The binder covers a broad surface of a bacterial DUF2835 domain-containing protein: a helix with exposed nonpolar and aromatic side chains, neighbouring strands, and several arginines. Two helices of the 93-residue minibinder rest on the helical patch, and its long C-terminal loop follows the strands. All structures and outcomes here are computed predictions, untested by experiment.

Target sequence: MQRFYFSLEITASEYLRYYRGAAARVVVRAQDGRSLSLPASNLRRFVAADGVRGRFRLTVDDDNRMVSLERDQT

Starting binder, the initial running best: SRDKAIARAAYRRVLRTASPEDKAAFRAVASYYGKNGSESVKAFLRELIFELDEAKALTRYEAIQAIQFLVPEDDGEVREPGENGNDVEVASY

## Candidate 1

Q: Is predicted binding lower or higher after p.Phe69Trp?

A: Neither; essentially the same. Binder position 69, in helix 4, makes no lasting target contact with either ring, which probably explains the indifference. The starting design stays.

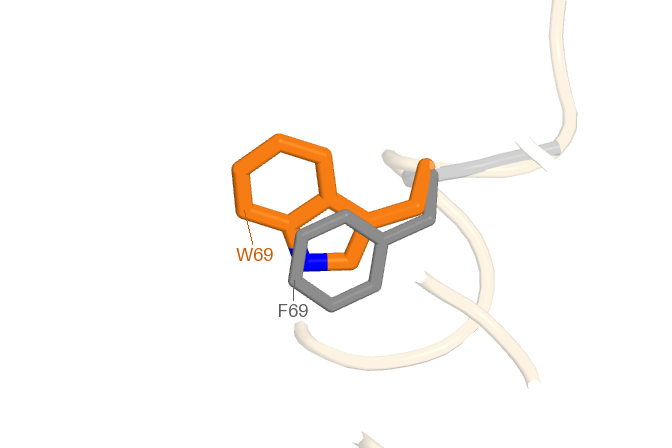
Close-up of p.Phe69Trp, with the old side chain gray and the new one orange; target residues, blue elsewhere, are too distant to appear. Dashes in these pictures mark polar contacts in a single prediction; only those that persist from model to model count as bonds in the text.

## Candidate 2

Q: Is p.Arg60Ala something I'd regret ordering?

A: No, it greatly improves predicted binding. In binder helix 4, arginine lies against target Ala12 and Ser13 and hydrogen-bonds to the serine. Alanine touches both without that bond, suggesting that a compact, helix-favoring residue fits better here than a long, charged one. This becomes the running best.

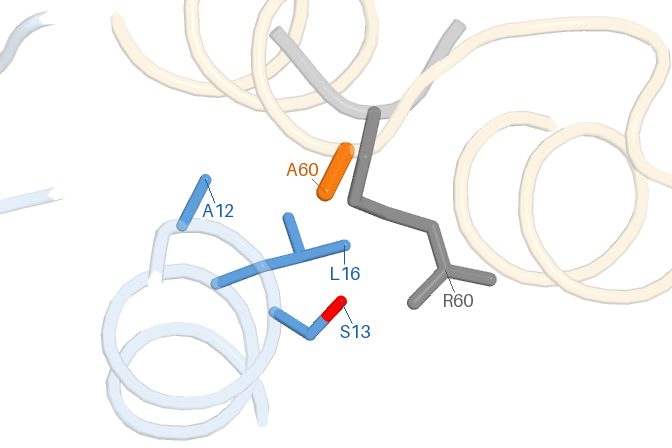
Close-up of p.Arg60Ala with target Ala12, Ser13 and Leu16.

## Candidate 3

Q: Up, down, or flat: modelled binding after p.Ile64Leu?

A: Down. Binder Ile64, in helix 4, nestles among target Ala12, Tyr15, Leu16 and Val47. Leucine trades Val47 for target Tyr19. The two side chains are similarly nonpolar, so the position of the branch probably matters. Isoleucine stays.

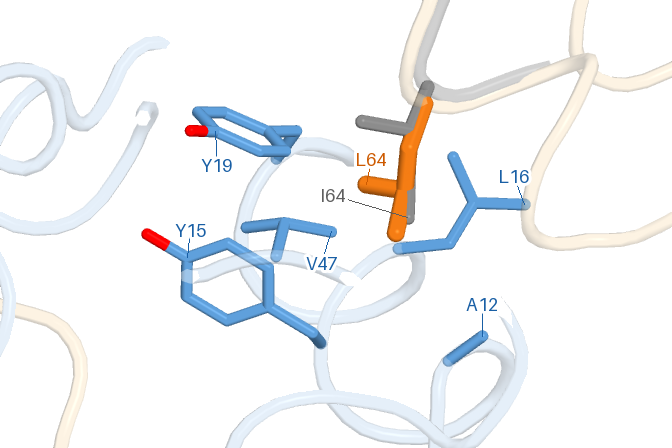
Close-up of p.Ile64Leu with target Ala12, Tyr15, Leu16, Tyr19 and Val47.

## Candidate 4

Q: I'm curious: does p.Val88Leu + p.Val90Phe hold the target more firmly than the running best does?

A: Yes, more firmly, as modelled. In the binder loop, Val88 touches target Tyr18, while Val90 meets target Ile10, Tyr18, Val26 and Val27. Both replacements reach target Ala24 and form backbone hydrogen bonds to target Arg25; the phenylalanine also keeps the Tyr18 contact and a backbone bond to Val27. Larger nonpolar groups seem to reseat the loop, though neither can be credited alone. Both are carried forward.

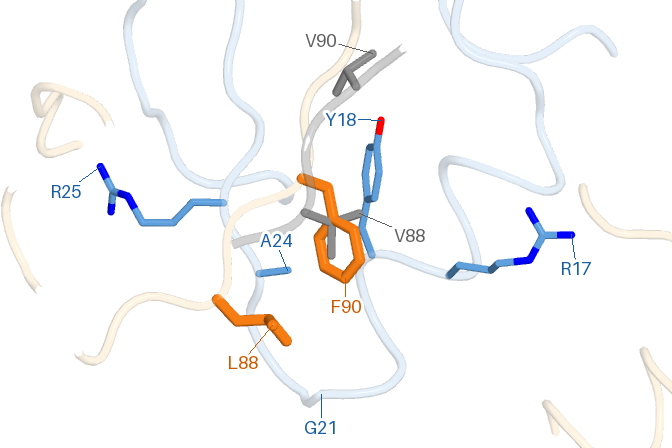
Close-up of p.Val88Leu + p.Val90Phe with target Arg17, Tyr18, Gly21, Ala24 and Arg25.

## Candidate 5

Q: Real talk, is p.Tyr93Asn bad news for binding?

A: No, good news: predicted binding rises. The binder's terminal tyrosine lies along target Val27, Val28 and Arg29 and hydrogen-bonds to target Ser35; asparagine only grazes target Ser7 and Glu9. That hardly explains a gain, which may arise elsewhere: binder Asp53 gains a salt bridge to target Arg20, and binder Ile64 and Gln68 reach target Tyr19, although other contacts lapse. The substitution is kept.

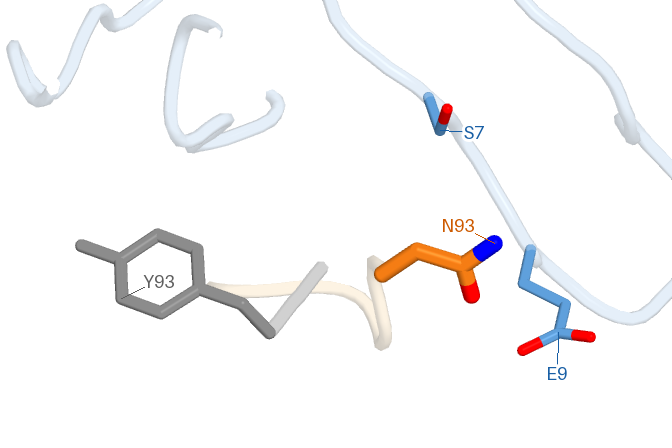
Close-up of p.Tyr93Asn with target Ser7 and Glu9.

## Candidate 6

Q: Is it true that p.Ala63Val would leave binding unaffected?

A: No, predicted binding drops sharply. Either residue in binder helix 4 touches target Leu16, but with valine, binder helix 3 loses contacts with target Leu16, Tyr19 and Arg20. The extra bulk may crowd a snug junction, and valine also favors helices less. Alanine stays.

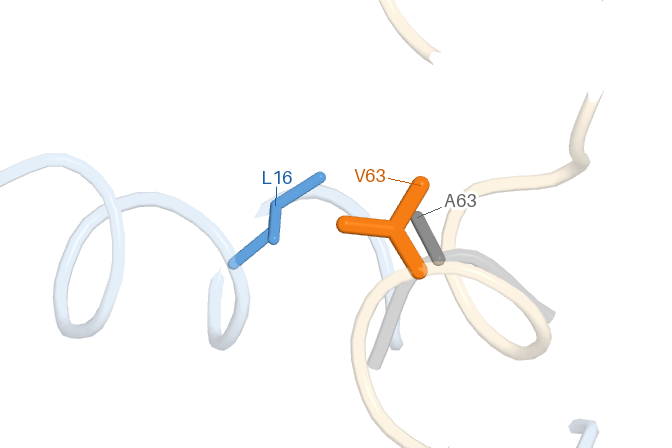
Close-up of p.Ala63Val with target Leu16.

## Candidate 7

Q: Is computed binding lower or higher after p.Ile64Trp + p.Asp74Ile?

A: Much lower. Tryptophan in binder helix 4 gives up target Ala12 and Leu16 while reaching Arg44. In the binder loop, isoleucine replaces aspartate's hydrogen bonds to target Ser41 with nonpolar contacts to target Ala23 and Pro39. An oversized ring, a lost polar anchor or both could be responsible. Neither substitution is kept.

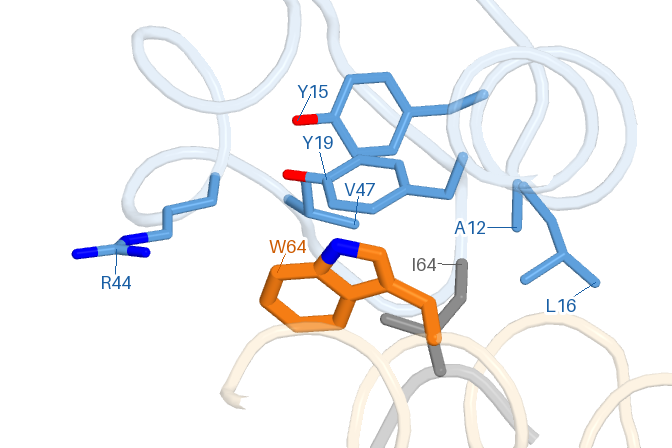
Close-up of p.Ile64Trp with target Ala12, Tyr15, Leu16, Tyr19, Arg44 and Val47.

## Candidate 8

Q: Would I regret ordering p.Val71Gln?

A: Probably; predicted binding gets much worse. Binder Val71, just past helix 4, touches target Tyr19, and its backbone hydrogen-bonds to target Arg44. Glutamine keeps only the tyrosine contact, while binder Ile64 and Gln68 lose theirs. A polar group may sit poorly in this cluster, and valine stays.

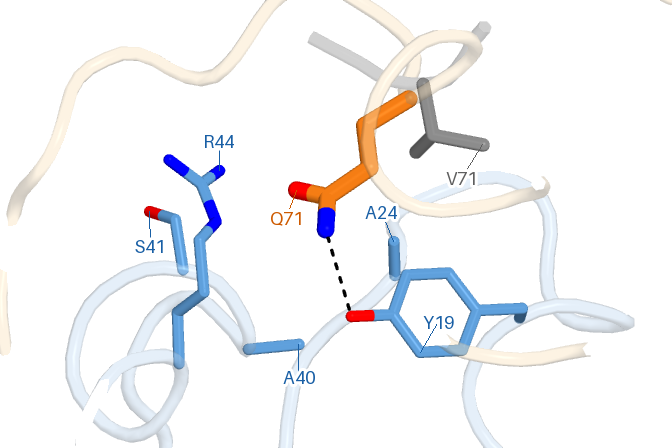
Close-up of p.Val71Gln with target Tyr19, Ala24, Ala40, Ser41 and Arg44.

## Candidate 9

Q: Up, down, or flat: expected binding after p.Glu77Asp?

A: Flat. This binder loop residue hydrogen-bonds to target Arg25 through its backbone in both versions, so the length of the acidic side chain seems to matter little. The running best is unchanged.

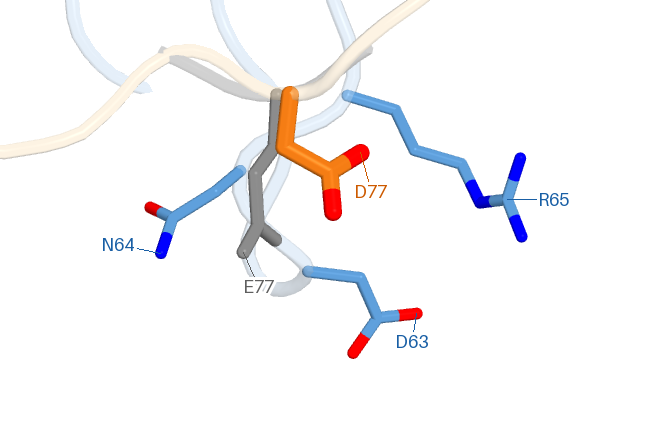
Close-up of p.Glu77Asp with target Asp63, Asn64 and Arg65.

## Candidate 10

Q: I'd appreciate your insight: does p.Val78Ala leave the target more firmly bound?

A: No, far less firmly, by prediction. Valine in the binder loop fits against target Leu36, Leu58 and Val60. Alanine keeps the backbone hydrogen bond to target Asn64 but falls short of that hydrophobic patch, probably leaving it underfilled. Valine stays.

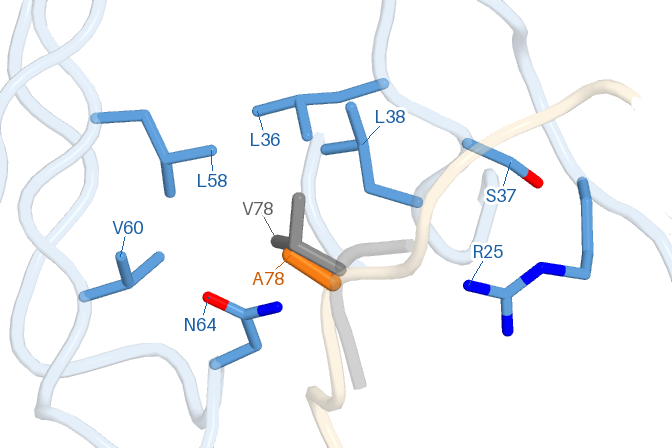
Close-up of p.Val78Ala with target Leu36, Leu58, Val60 and Asn64.

## Candidate 11

Q: Frankly, is p.Arg79Asn bad news for binding?

A: Yes, modelled binding suffers badly. Arg79 in the binder loop lies against target Arg25 despite their like charges. Asparagine loses that contact and keeps the backbone bond to target Ser37. Arginines can stack, and here their contact may outweigh the repulsion. Arginine is retained.

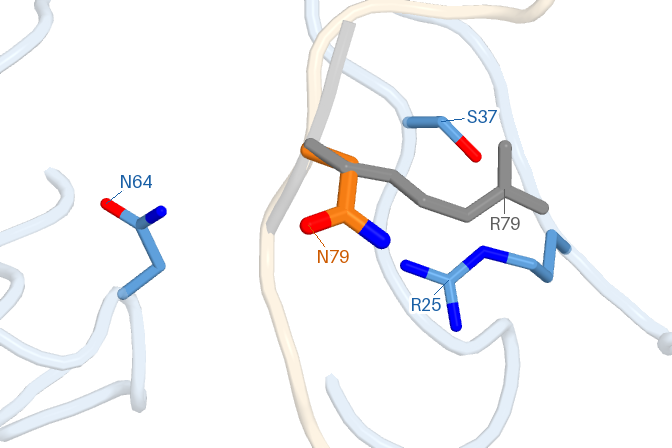
Close-up of p.Arg79Asn with target Arg25, Ser37 and Asn64.

## Candidate 12

Q: Is it true that p.Asp87Glu would make no difference to binding?

A: No, binding is predicted to fall steeply. Asp87 in the binder loop forms a salt bridge with target Arg25. Glutamate instead touches target Val27 and hydrogen-bonds to target Ser37, so its extra length appears to carry the charge away from its partner. Aspartate stays.

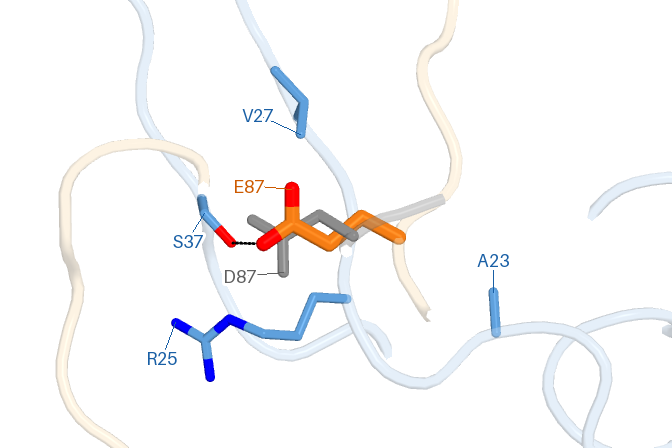
Close-up of p.Asp87Glu with target Ala23, Arg25, Val27 and Ser37.

## Candidate 13

Q: Is predicted binding lower or higher after p.Glu89Val?

A: Much lower. Glu89 in the binder loop rests on target Val27, whereas valine only brushes target Tyr18 and Val27. Lost reach, or lost negative charge beside an arginine-rich surface, may contribute, but the contacts do not settle it. Glutamate stays.

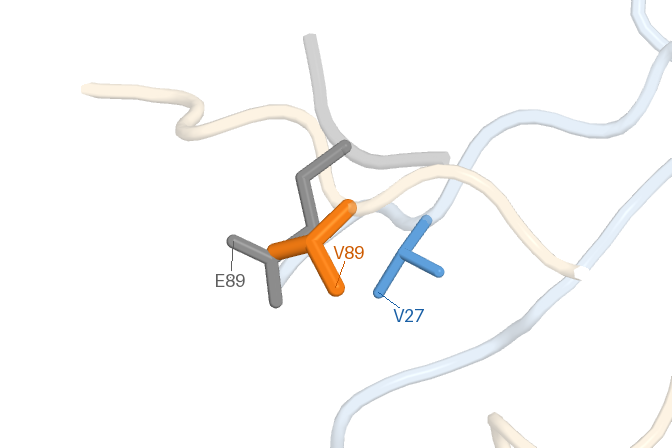
Close-up of p.Glu89Val with target Val27.

## Candidate 14

Q: Binding-wise, is p.Tyr61Ser an order I'd regret?

A: Probably; computed binding gets far worse. Tyr61 in binder helix 4 spans target Val47, Ala48 and Ala49, while serine reaches only Ala49. A hydroxyl alone apparently cannot replace the broad ring covering this target loop. Tyrosine is retained.

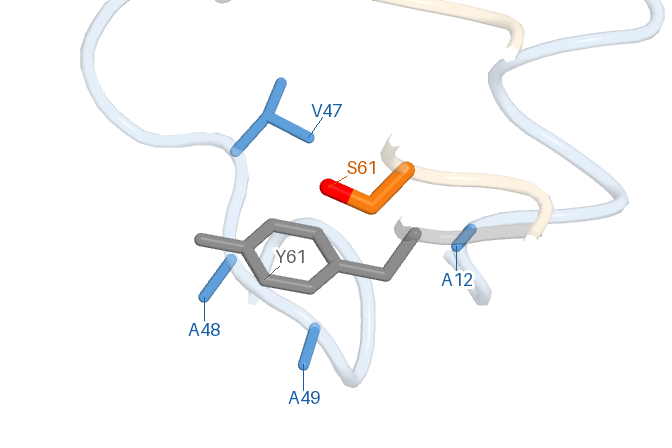
Close-up of p.Tyr61Ser with target Ala12, Val47, Ala48 and Ala49.

## Candidate 15

Q: Up, down, or flat: predicted binding after p.Phe50Trp + p.Val78Ala?

A: Far down. In binder helix 3, tryptophan keeps phenylalanine's contact with target Arg20 but exchanges target Tyr19 for Leu16. Binder Ala78 again misses target Leu36, Leu58 and Val60. Since p.Val78Ala alone is very damaging, it could account for the result, leaving the tryptophan's effect unclear. Neither is kept.

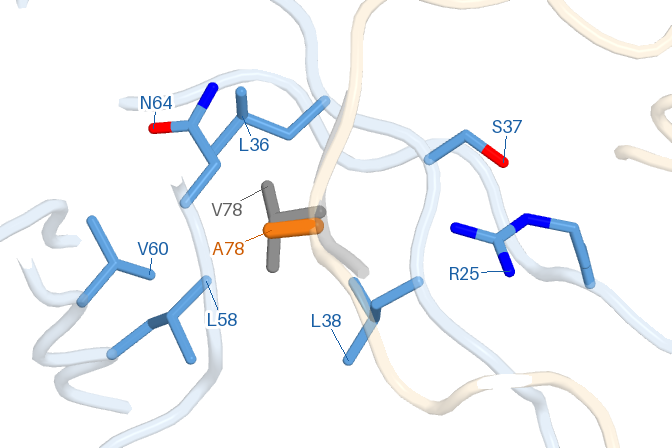
Close-up of p.Val78Ala in this pair, with target Leu36, Leu58, Val60 and Asn64.

## Candidate 16

Q: I'm curious: does p.Gly76Ala grip the target more firmly than the running best does?

A: No, much less firmly, as modelled. Glycine in the binder loop only skims target Pro39 and Arg65; alanine touches target Met66 and bonds to its backbone. These local gains do not explain the drop. Glycine may permit a loop shape that alanine strains, consistent with contacts lost elsewhere at target Tyr19 and Arg44. Glycine stays.

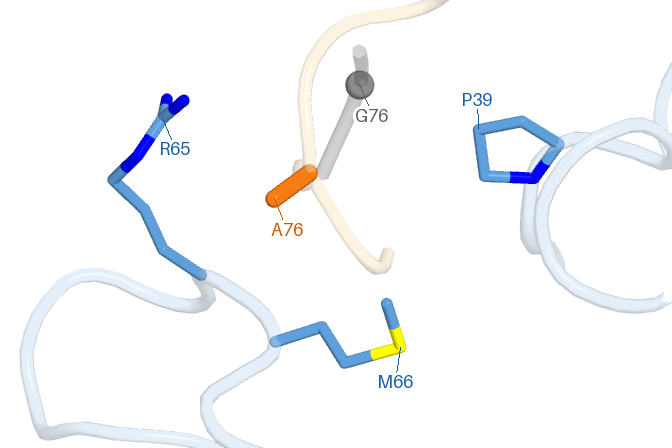
Close-up of p.Gly76Ala with target Pro39, Arg65 and Met66.

## What this target wants

The overall best is candidate 5, carrying p.Arg60Ala + p.Val88Leu + p.Val90Phe + p.Tyr93Asn. It is predicted to bind far better than the start, with a confidently modelled interface.

Its sequence: SRDKAIARAAYRRVLRTASPEDKAAFRAVASYYGKNGSESVKAFLRELIFELDEAKALTAYEAIQAIQFLVPEDDGEVREPGENGNDLEFASN

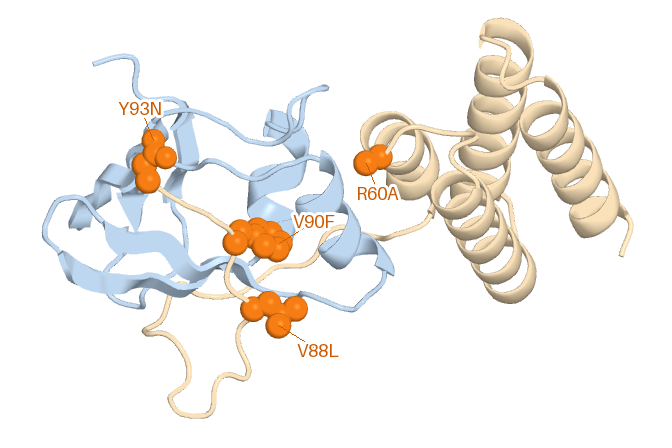
The whole final complex, with the target pale blue, the binder pale orange and side chains that differ from the start as orange spheres.

On the target's helical patch and adjacent loop, the predictions favor closely fitted, largely nonpolar binder residues: alanine at 60 and 63, tyrosine at 61, isoleucine at 64 and valine at 71. Binder Phe50 joins the cluster around target Tyr19, while binder Asp53 and Glu54 pair with target Arg20. Many poorer candidates lose some of these contacts even when the substitution lies far along the chain.

Along the target's strands, the predictions favor a binder loop with flexible Gly76, hydrophobic Val78, Arg79 and Asp87 against target Arg25, and Glu89 against target Val27. They also favor the larger binder pair Leu88 and Phe90, tested only together, and asparagine over tyrosine at 93. Binder positions 69 and 77 tolerate the conservative substitutions tried.

The predictions argue against extra bulk at binder 60 or 63, a polar residue at 71, and trimming the side chains at 61, 78 or 79. They also warn against assuming that similar residues are interchangeable: leucine at 64, alanine at 76 and glutamate at 87 each weaken modelled binding.